Editing an antibody Fv against HypA

The starting design is an antibody Fv that sits across the strands and an adjoining helix of HypA, a hydrogenase nickel incorporation protein from the Terrabacteria group. All structures and binding effects here are computed, and nothing has been measured.

Target sequence: MHEAGLARDLISKAEDLAIADGARRVTAVTVRIGALANVTGEHLREHFAEEAKGTLAEGAVVEVVQGPDGEGALSDPYSMDLLLVGIEVEEGG

Starting design: VH: QVQLQQPGTELVKPGASVKLSCKASGYFSKGILIHWVKQRPGQGLEWIGHILPYNGNTNYNEKFKRMATLTVDKSSSTAYMQLSSLTSEDSAVYYCARSRIYSPRGFKYWGQGTSVTVSS VL: EIQMTQTTSSLSASLGDRVTISCRASQDIIQFLNWYQQKPDGTVKLLIYYAVLLKSGVPSRFSGSGSGTDYSLTISNLEQEDIATYFCQQDFPLPYTFGGGTKLEIK

Predicted complex (target, then binder):
């Protein structure tokens, strides 16, 4: 599935950043969804929750920010992309 | 919860140096950044620079690079900013603030600020 | 470096009003935009990060919007405790830069 593959890719990137941070758990990911990326936040969250089982990102909240739509989508350099713009990790560990 | 503690005031003579402290209530994890921000009376906020306490790496706003030096003491969970060769234009409130290196989540926690007054 | 402009330096409004504070970046910052509240006593708090996301514990009457170069902070149902100066800040390229601030007063 398209969304399952996107979720796995996000989780892999989030795990890499958490390891670089020295953390053992990802508690949130922040994702910007381009208007032309053909993905809804709701579907992404569903696939993320399933694909994150057994990973450092298990149970992480997916925070979604929508990129501009309509005419704004045409001038957005990332309108076709799903961007991992940040993560939150467990404090104190 | 994270707290950043700063002393309230510092009085300094022109030409002198001052070392401002920012004590965190917890230890510095690997991805934590400590920022320093200047605000002159009636003025906006200026980012001075940040330090990654884990390894001591710094980035400075070029405007402040020649007068500000950021350090940390990991054992006391305290970040420091030394300001040298002070003039009256350096009279300001200096805040420390905390963010994470891999997150665009802004400066999530702020100290109360230290008011520095430079006068003869 | 990126210039952040808040064209309204002060604003008066009544309790219960809805107010909007604007911020413009000199180039596209792809929503890497934060909003801070500075109370009269100097206390600074993060309200909004990544243009639209509300920090935990911030009242839901605060919201952020925008993309590209144009961003806004909206406060609905204005309360006495909202007397403060509001700053936008970009955190895309170094050096990080702040808008000049918008002082909000209750008439």
């Amino acid at each position: 599935m398209h969304e399952a593959g996107l979720a796995r890719d996000l989780i892999s990137k989030a795990e890499d950043l958490a390891i670089a941070d020295g953390a053992r758990r990802v508690t949130a990911v922040t994702v910007r969804i381009g208007a032309l990326a053909n993905v809804t936040g709701e579907h992404l969250r569903e696939h993320f929750a399933e694909e994150a089982k057994g990973t450092l990102a298990e149970g992480a909240v997916v925070e979604v920010v929508q990129g501009p739509d309509g005419e704004g989508a045409l001038s957005d350099p990332y309108s076709m992309d799903l961007l991992l713009v940040g993560i939150e990790v467990e404090e104190g560990g | 919860q994270v707290q950043l503690q700063q002393p309230g005031t510092e009085l300094v003579k022109p030409g002198a140096s001052v070392k401002l402290s920012c004590k965190a209530s917890g230890y510095f994890s690997k991805g934590i950044l400590i920022h320093w921000v200047k605000q002159r009376p009636g003025q906006g906020l200026e980012w001075i620079g940040h330090i990654l306490p884990y390894n001591g790496n710094t980035n400075y706003n070029e405007k402040f690079k020649r007068m500000a030096t950021l350090t940390v003491d990991k054992s006391s969970s305290t970040a420091y900013m030394q300001l040298s060769s002070l003039t009256s234009e350096d009279s300001a409130v200096y805040y420390c603030a905390r963010s994470r290196i891999y997150s665009p989540r802004g400066f999530k926690y702020w100290g109360q600020g230290t008011s520095v007054t430079v006068s003869s | 470096e990126i210039q952040m402009t808040q064209t309204t330096s002060s604003l008066s409004a009544s309790l219960g009003d809805r107010v909007t504070i604007s911020c413009r970046a000199s180039q596209d910052i792809i929503q890497f935009l934060n909003w801070y509240q500075q109370k009269p006593d100097g206390t600074v708090k993060l309200l909004i990060y990544y243009a639209v996301l509300l920090k935990s514990g911030v009242p839901s009457r605060f919201s952020g919007s925008g993309s590209g170069t144009d961003y806004s902070l909206t406060i609905s149902n204005l309360e006495q405790e909202d007397i403060a100066t509001y700053f936008c800040q970009q955190d895309f390229p170094l050096p990080y830069t702040f808008g000049g601030g918008t002082k909000l007063e209750i008439k």

Numbering is sequential along each chain. Antibody residues are labelled heavy or light, and all others belong to the target.

The third heavy loop pairs its backbone with target I87, while its basic side chains reach D21, E63, E88 and E91. The light chain covers a largely nonpolar patch around V65 and V85, beside R32. Each candidate is built from and compared with the baseline, the best design so far.

1. The first candidate combines heavy G31H and light Y50K. The glycine's backbone hydrogen-bonds to D21, and the tyrosine lies against R32, V65 and V85. It ranks far worse, with no reliable placement on the target. Lysine may suit those valines and the positive R32 poorly, though the bulky histidine could also be responsible.

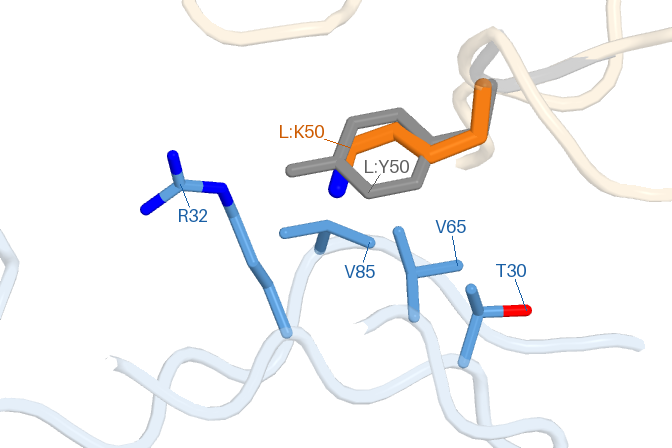
Light Y50K is overlaid on the earlier pose near T30, R32, V65 and V85, with the old side chain gray, the new one orange and target residues blue. Throughout, dashed lines are the polar contacts of just the one model drawn; the text follows the consensus of the predictions, so the two can differ.

2. Heavy Y27K replaces a tyrosine bonded to the G92 backbone, and heavy S103D a serine that grazes G86 and I87. The predicted effect is strongly negative, and the binding mode is uncertain. An added acid plausibly fits badly on this acidic surface.

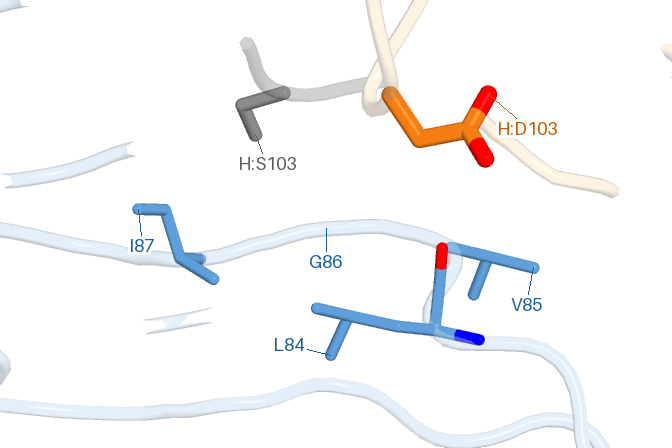
Heavy S103D is shown beside target V85, G86 and I87.

3. Next come heavy P104V and light Q31F. The proline rests on V85 and G86, while the glutamine hydrogen-bonds to R32 and the Q66 backbone. This candidate is predicted to bind much more tightly and becomes the baseline. Valine contacts T30 and V85, and phenylalanine covers R32, V65, G67 and P68. Heavy S103 gains a hydrogen bond to E88 as heavy K108 loses its salt bridge there. Removing proline may let the loop settle better, but neither edit is tested alone.

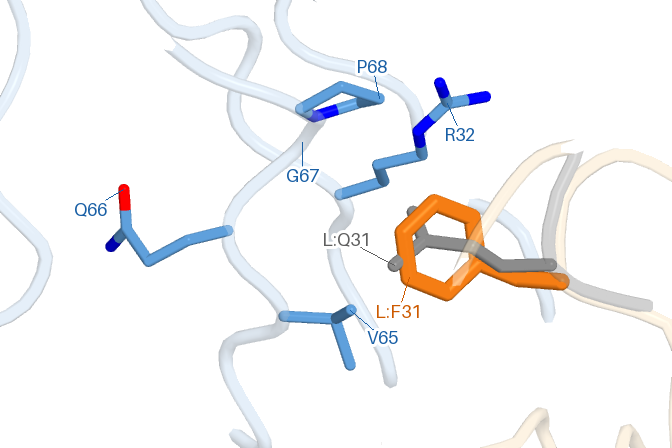
Light Q31F is shown with target R32 and V65 through P68.

4. Heavy R105Y changes an arginine salt-bridged to E63 and E88, and light L53H a leucine touching E63 and V65. The pair ranks far worse and yields no dependable complex. Lost charge pairing, poorer nonpolar contact or both could be the cause.

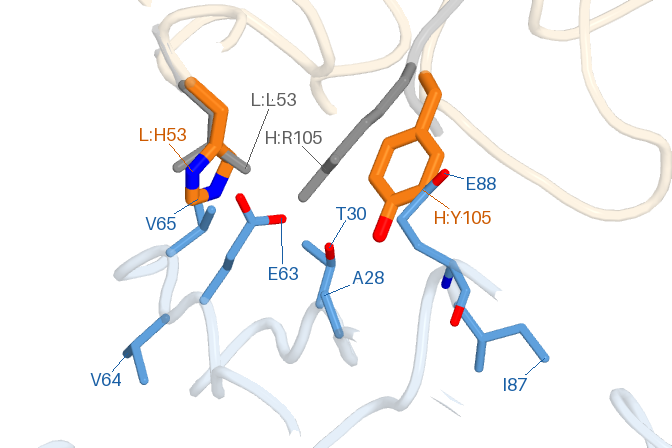
Heavy R105Y and light L53H are laid onto the earlier pose near target E63, V65 and E88.

5. Heavy R98V comes with light Y49N. The arginine pairs with E91, and the framework tyrosine both leans on E63 and hydrogen-bonds to it. Predicted binding is much weaker. No trustworthy structure emerges, but both replacements are probably too short to keep those contacts.

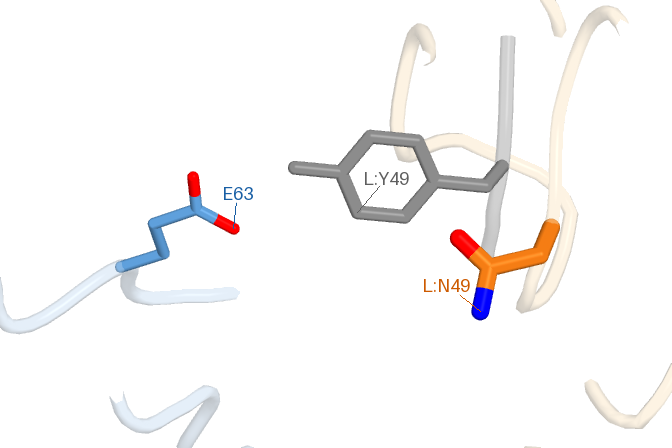
Light Y49N appears beside target E63.

6. Heavy G31S alters the glycine bonded to D21, while light F31Q swaps the ring over R32, V65, G67 and P68 for the original glutamine. The ranking is about the same, so the baseline stays. Serine adds a hydrogen bond to D21 and glutamine recovers its bonds to R32 and Q66, while heavy K30 loses one to A20. This suggests the ring is dispensable.

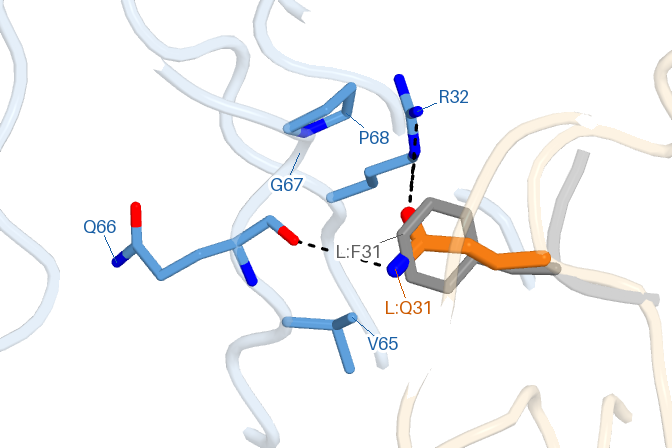
Light F31Q is drawn with target R32 and V65 through P68.

7. In heavy I32D and heavy S103G, the outgoing isoleucine only brushes E91 and the serine hydrogen-bonds to E88. The predicted effect is large and negative, leaving the pose unresolved. Aspartate may repel E91, and glycine gives up the hydroxyl and may loosen the loop.

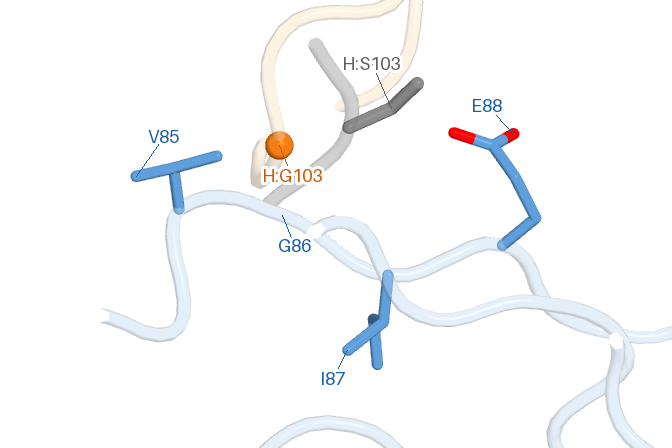
Heavy S103G is superimposed on the earlier pose beside target V85 through E88.

8. Heavy I101R and heavy Y102H edit neighbouring positions. The isoleucine has marginal contact with D21, and the tyrosine touches L17 and D21 while pairing its backbone with I87. The candidate ranks better, and both edits carry forward. Arginine forms a salt bridge to D21, as heavy G31 and heavy R100 lose their bonds to it. Histidine keeps the L17 contact and backbone pairing. A better-placed charge may explain the gain, though the smaller ring could contribute.

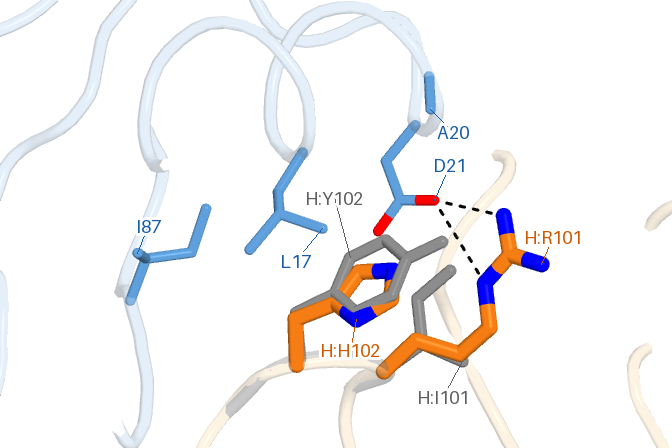
Heavy I101R and heavy Y102H are shown among target L17, A20, D21 and I87.

9. Heavy V104L enlarges the residue on T30 and V85, and light Y49V replaces the tyrosine bonded to E63. This one is predicted to bind more weakly. Leucine keeps the same partners, but light V49 makes no lasting contact, and heavy R105 loses its bridges to E63 and E88. Losing hold of those acids is the likely cost.

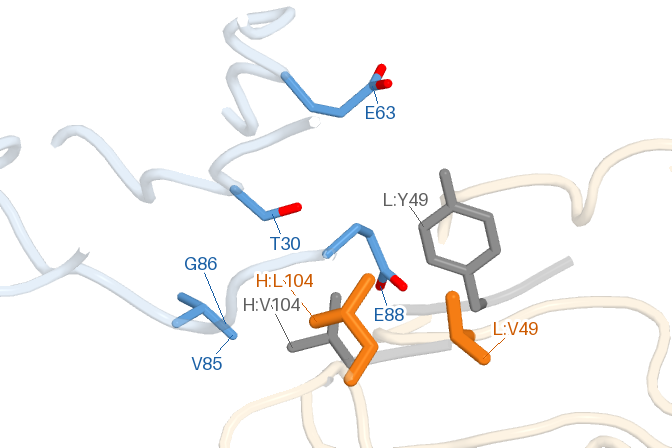
Heavy V104L and light Y49V appear with target T30, E63, V85 and E88.

10. Light Y50E and light L53I change a tyrosine on V65 and V85 and a leucine on E63 and V65. The candidate ranks far worse and cannot be placed reliably. Burying glutamate against valines is probably costly, although isoleucine's different branching may matter too.

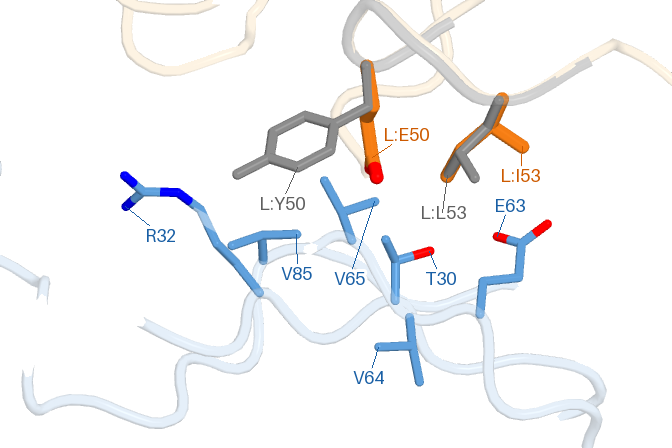
Light Y50E and light L53I are overlaid on the earlier pose near target R32, E63, V65 and V85.

11. Heavy R100I is paired with heavy S103N. The arginine lies along V89 and salt-bridges E91, and the serine bonds to E88. Much weaker binding is predicted, without a convincing pose. Isoleucine cannot pair with E91, and asparagine may crowd the serine's site.

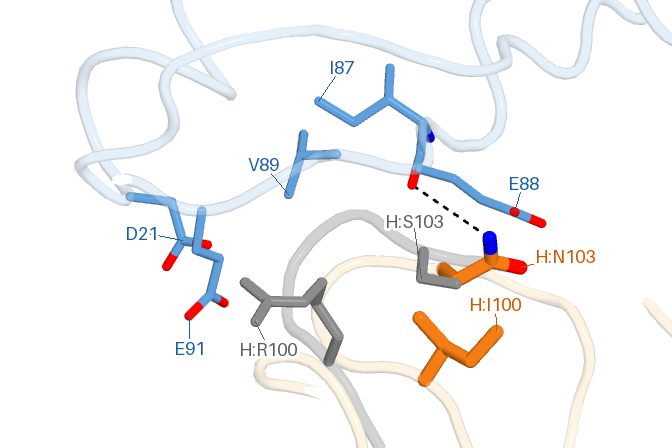
Heavy R100I and heavy S103N are drawn near target E88, V89 and E91.

12. Heavy K30H replaces a lysine that touches A20 and D21 and bonds to the A20 backbone. Light F31L replaces the ring spanning R32, V65, G67 and P68. The predicted effect is negative. Histidine contacts D21 and G22 without that hydrogen bond, and leucine reaches only R32. Leucine seems to offer neither phenylalanine's coverage nor glutamine's bonding.

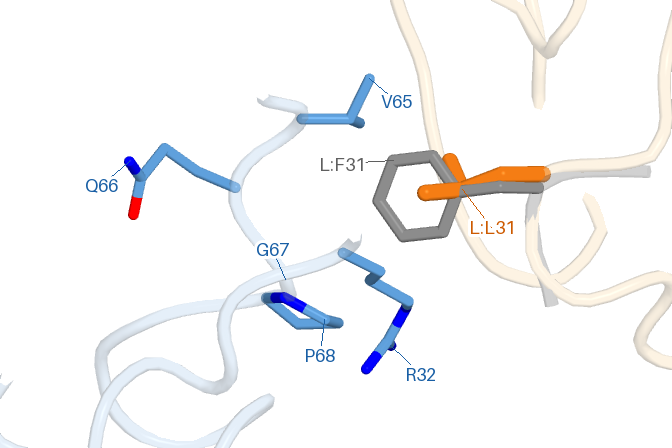
Light F31L is shown against target R32 and V65 through P68.

13. Heavy R100Q and light Y50R revisit the arginine on V89 and E91 and the tyrosine on V65 and V85. Together they rank far worse. Glutamine keeps V89 but loses E91. The new arginine still touches both valines, yet light F31 and light V52 lose contacts nearby. The missing salt bridge and a positive charge near R32 are both plausible causes.

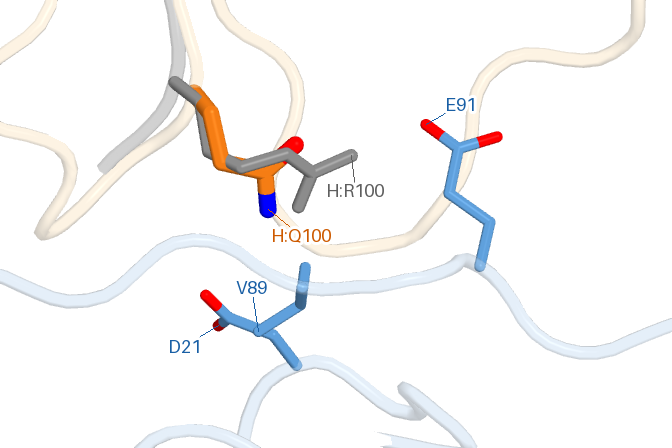
Heavy R100Q appears with target D21, V89 and E91.

14. Heavy G31L edits a glycine now only skimming D21, and light L53Q the leucine against E63 and V65. The predicted effect is strongly negative, with no credible binding mode. Heavy position 31 may lack room for leucine, and glutamine may cover V65 poorly.

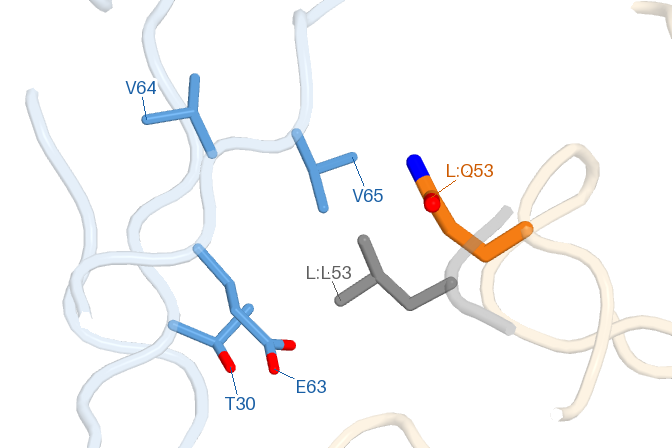
Light L53Q is drawn beside target T30, E63, V64 and V65.

15. Heavy R101I and heavy V104P restore starting residues where arginine bridges D21 and valine contacts T30 and V85. The candidate is predicted to bind far more weakly, and its placement is uncertain. At least one of the replaced residues therefore appears important, through charge pairing or loop shape.

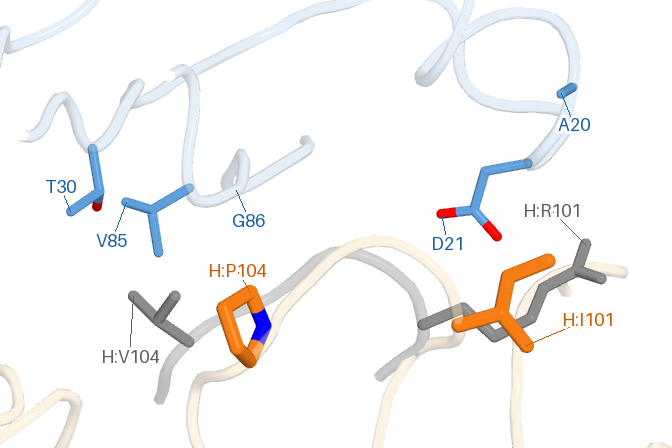
Heavy R101I and heavy V104P are shown with target D21, T30, V85 and G86.

16. Heavy R105I replaces the arginine bridging E63 and E88, and light I30L an isoleucine just within reach of Y78. Predicted binding is essentially unchanged, and neither edit is kept. Heavy I105 touches E88 and light L30 settles against Y78, while some contacts with E63 and V85 disappear. Those salt bridges seem replaceable, so charge loss alone is unlikely to explain candidates 4 and 9.

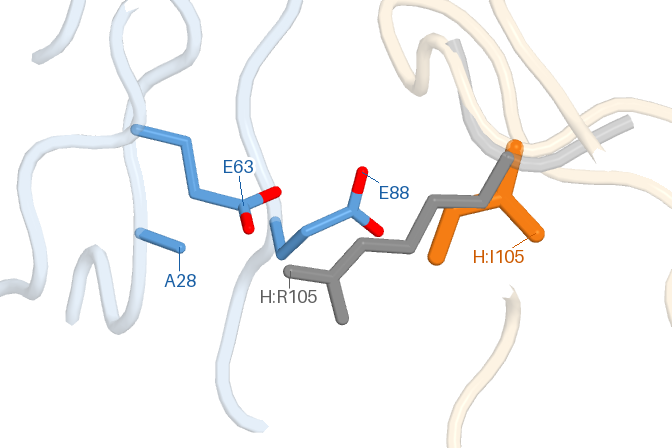
Heavy R105I appears near target A28, E63 and E88.

17. Light F31Q and light F32H replace adjacent phenylalanines, the first covering R32, V65, G67 and P68, the second without a stable target contact. The candidate ranks better and becomes the baseline. Glutamine again bonds to R32 and the Q66 backbone, light I30 gains contact with R32, and light S67 with P68. Histidine has no steady partner either, so its contacts do not explain the difference from candidate 6.

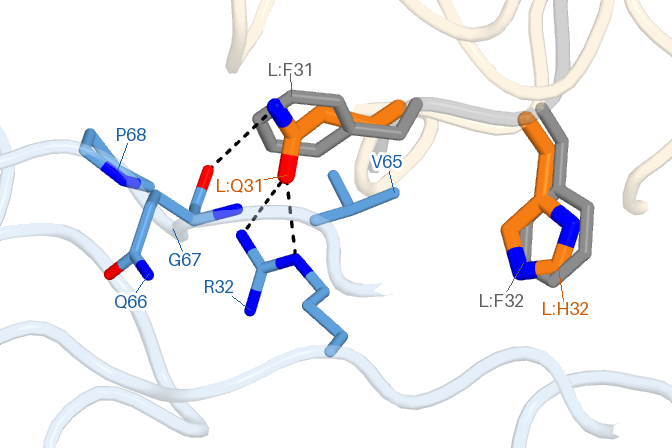
Light F31Q and light F32H are drawn with target R32 and V65 through P68.

Candidate 17 is the best overall, ranking far better than the start with a confidently predicted interface. Its net edits are heavy I101R, heavy Y102H, heavy P104V and light F32H.

Final design: VH: QVQLQQPGTELVKPGASVKLSCKASGYFSKGILIHWVKQRPGQGLEWIGHILPYNGNTNYNEKFKRMATLTVDKSSSTAYMQLSSLTSEDSAVYYCARSRRHSVRGFKYWGQGTSVTVSS VL: EIQMTQTTSSLSASLGDRVTISCRASQDIIQHLNWYQQKPDGTVKLLIYYAVLLKSGVPSRFSGSGSGTDYSLTISNLEQEDIATYFCQQDFPLPYTFGGGTKLEIK

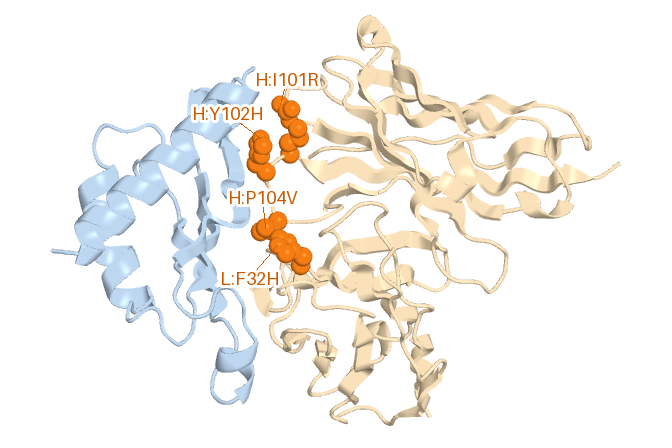
The final complex shows the target in pale blue and the antibody in pale orange, with side chains that differ from the start as orange spheres.

The predictions favor a basic third heavy loop, with heavy R98 and heavy R100 facing E91 and heavy R101 facing D21. Alongside them, heavy H102 pairs its backbone with I87, heavy S103 offers E88 a small hydroxyl, and heavy V104 puts a compact nonpolar group on T30 and V85. Heavy K30 holds the helix at A20, while the charge on heavy R105 appears optional.

On the light chain, the predictions favor tyrosines at light 49 and 50 and leucine at light 53, covering E63, V65 and V85. Light 31 accepts phenylalanine or a hydrogen-bonding glutamine, with glutamine beside light H32 ranking best.

They disfavor added acids near the target's glutamates, charge at light 50, polar residues at light 53, bulk at heavy 31 and loss of the arginines facing E91. Because every candidate pairs two edits, these preferences for individual positions remain inferences.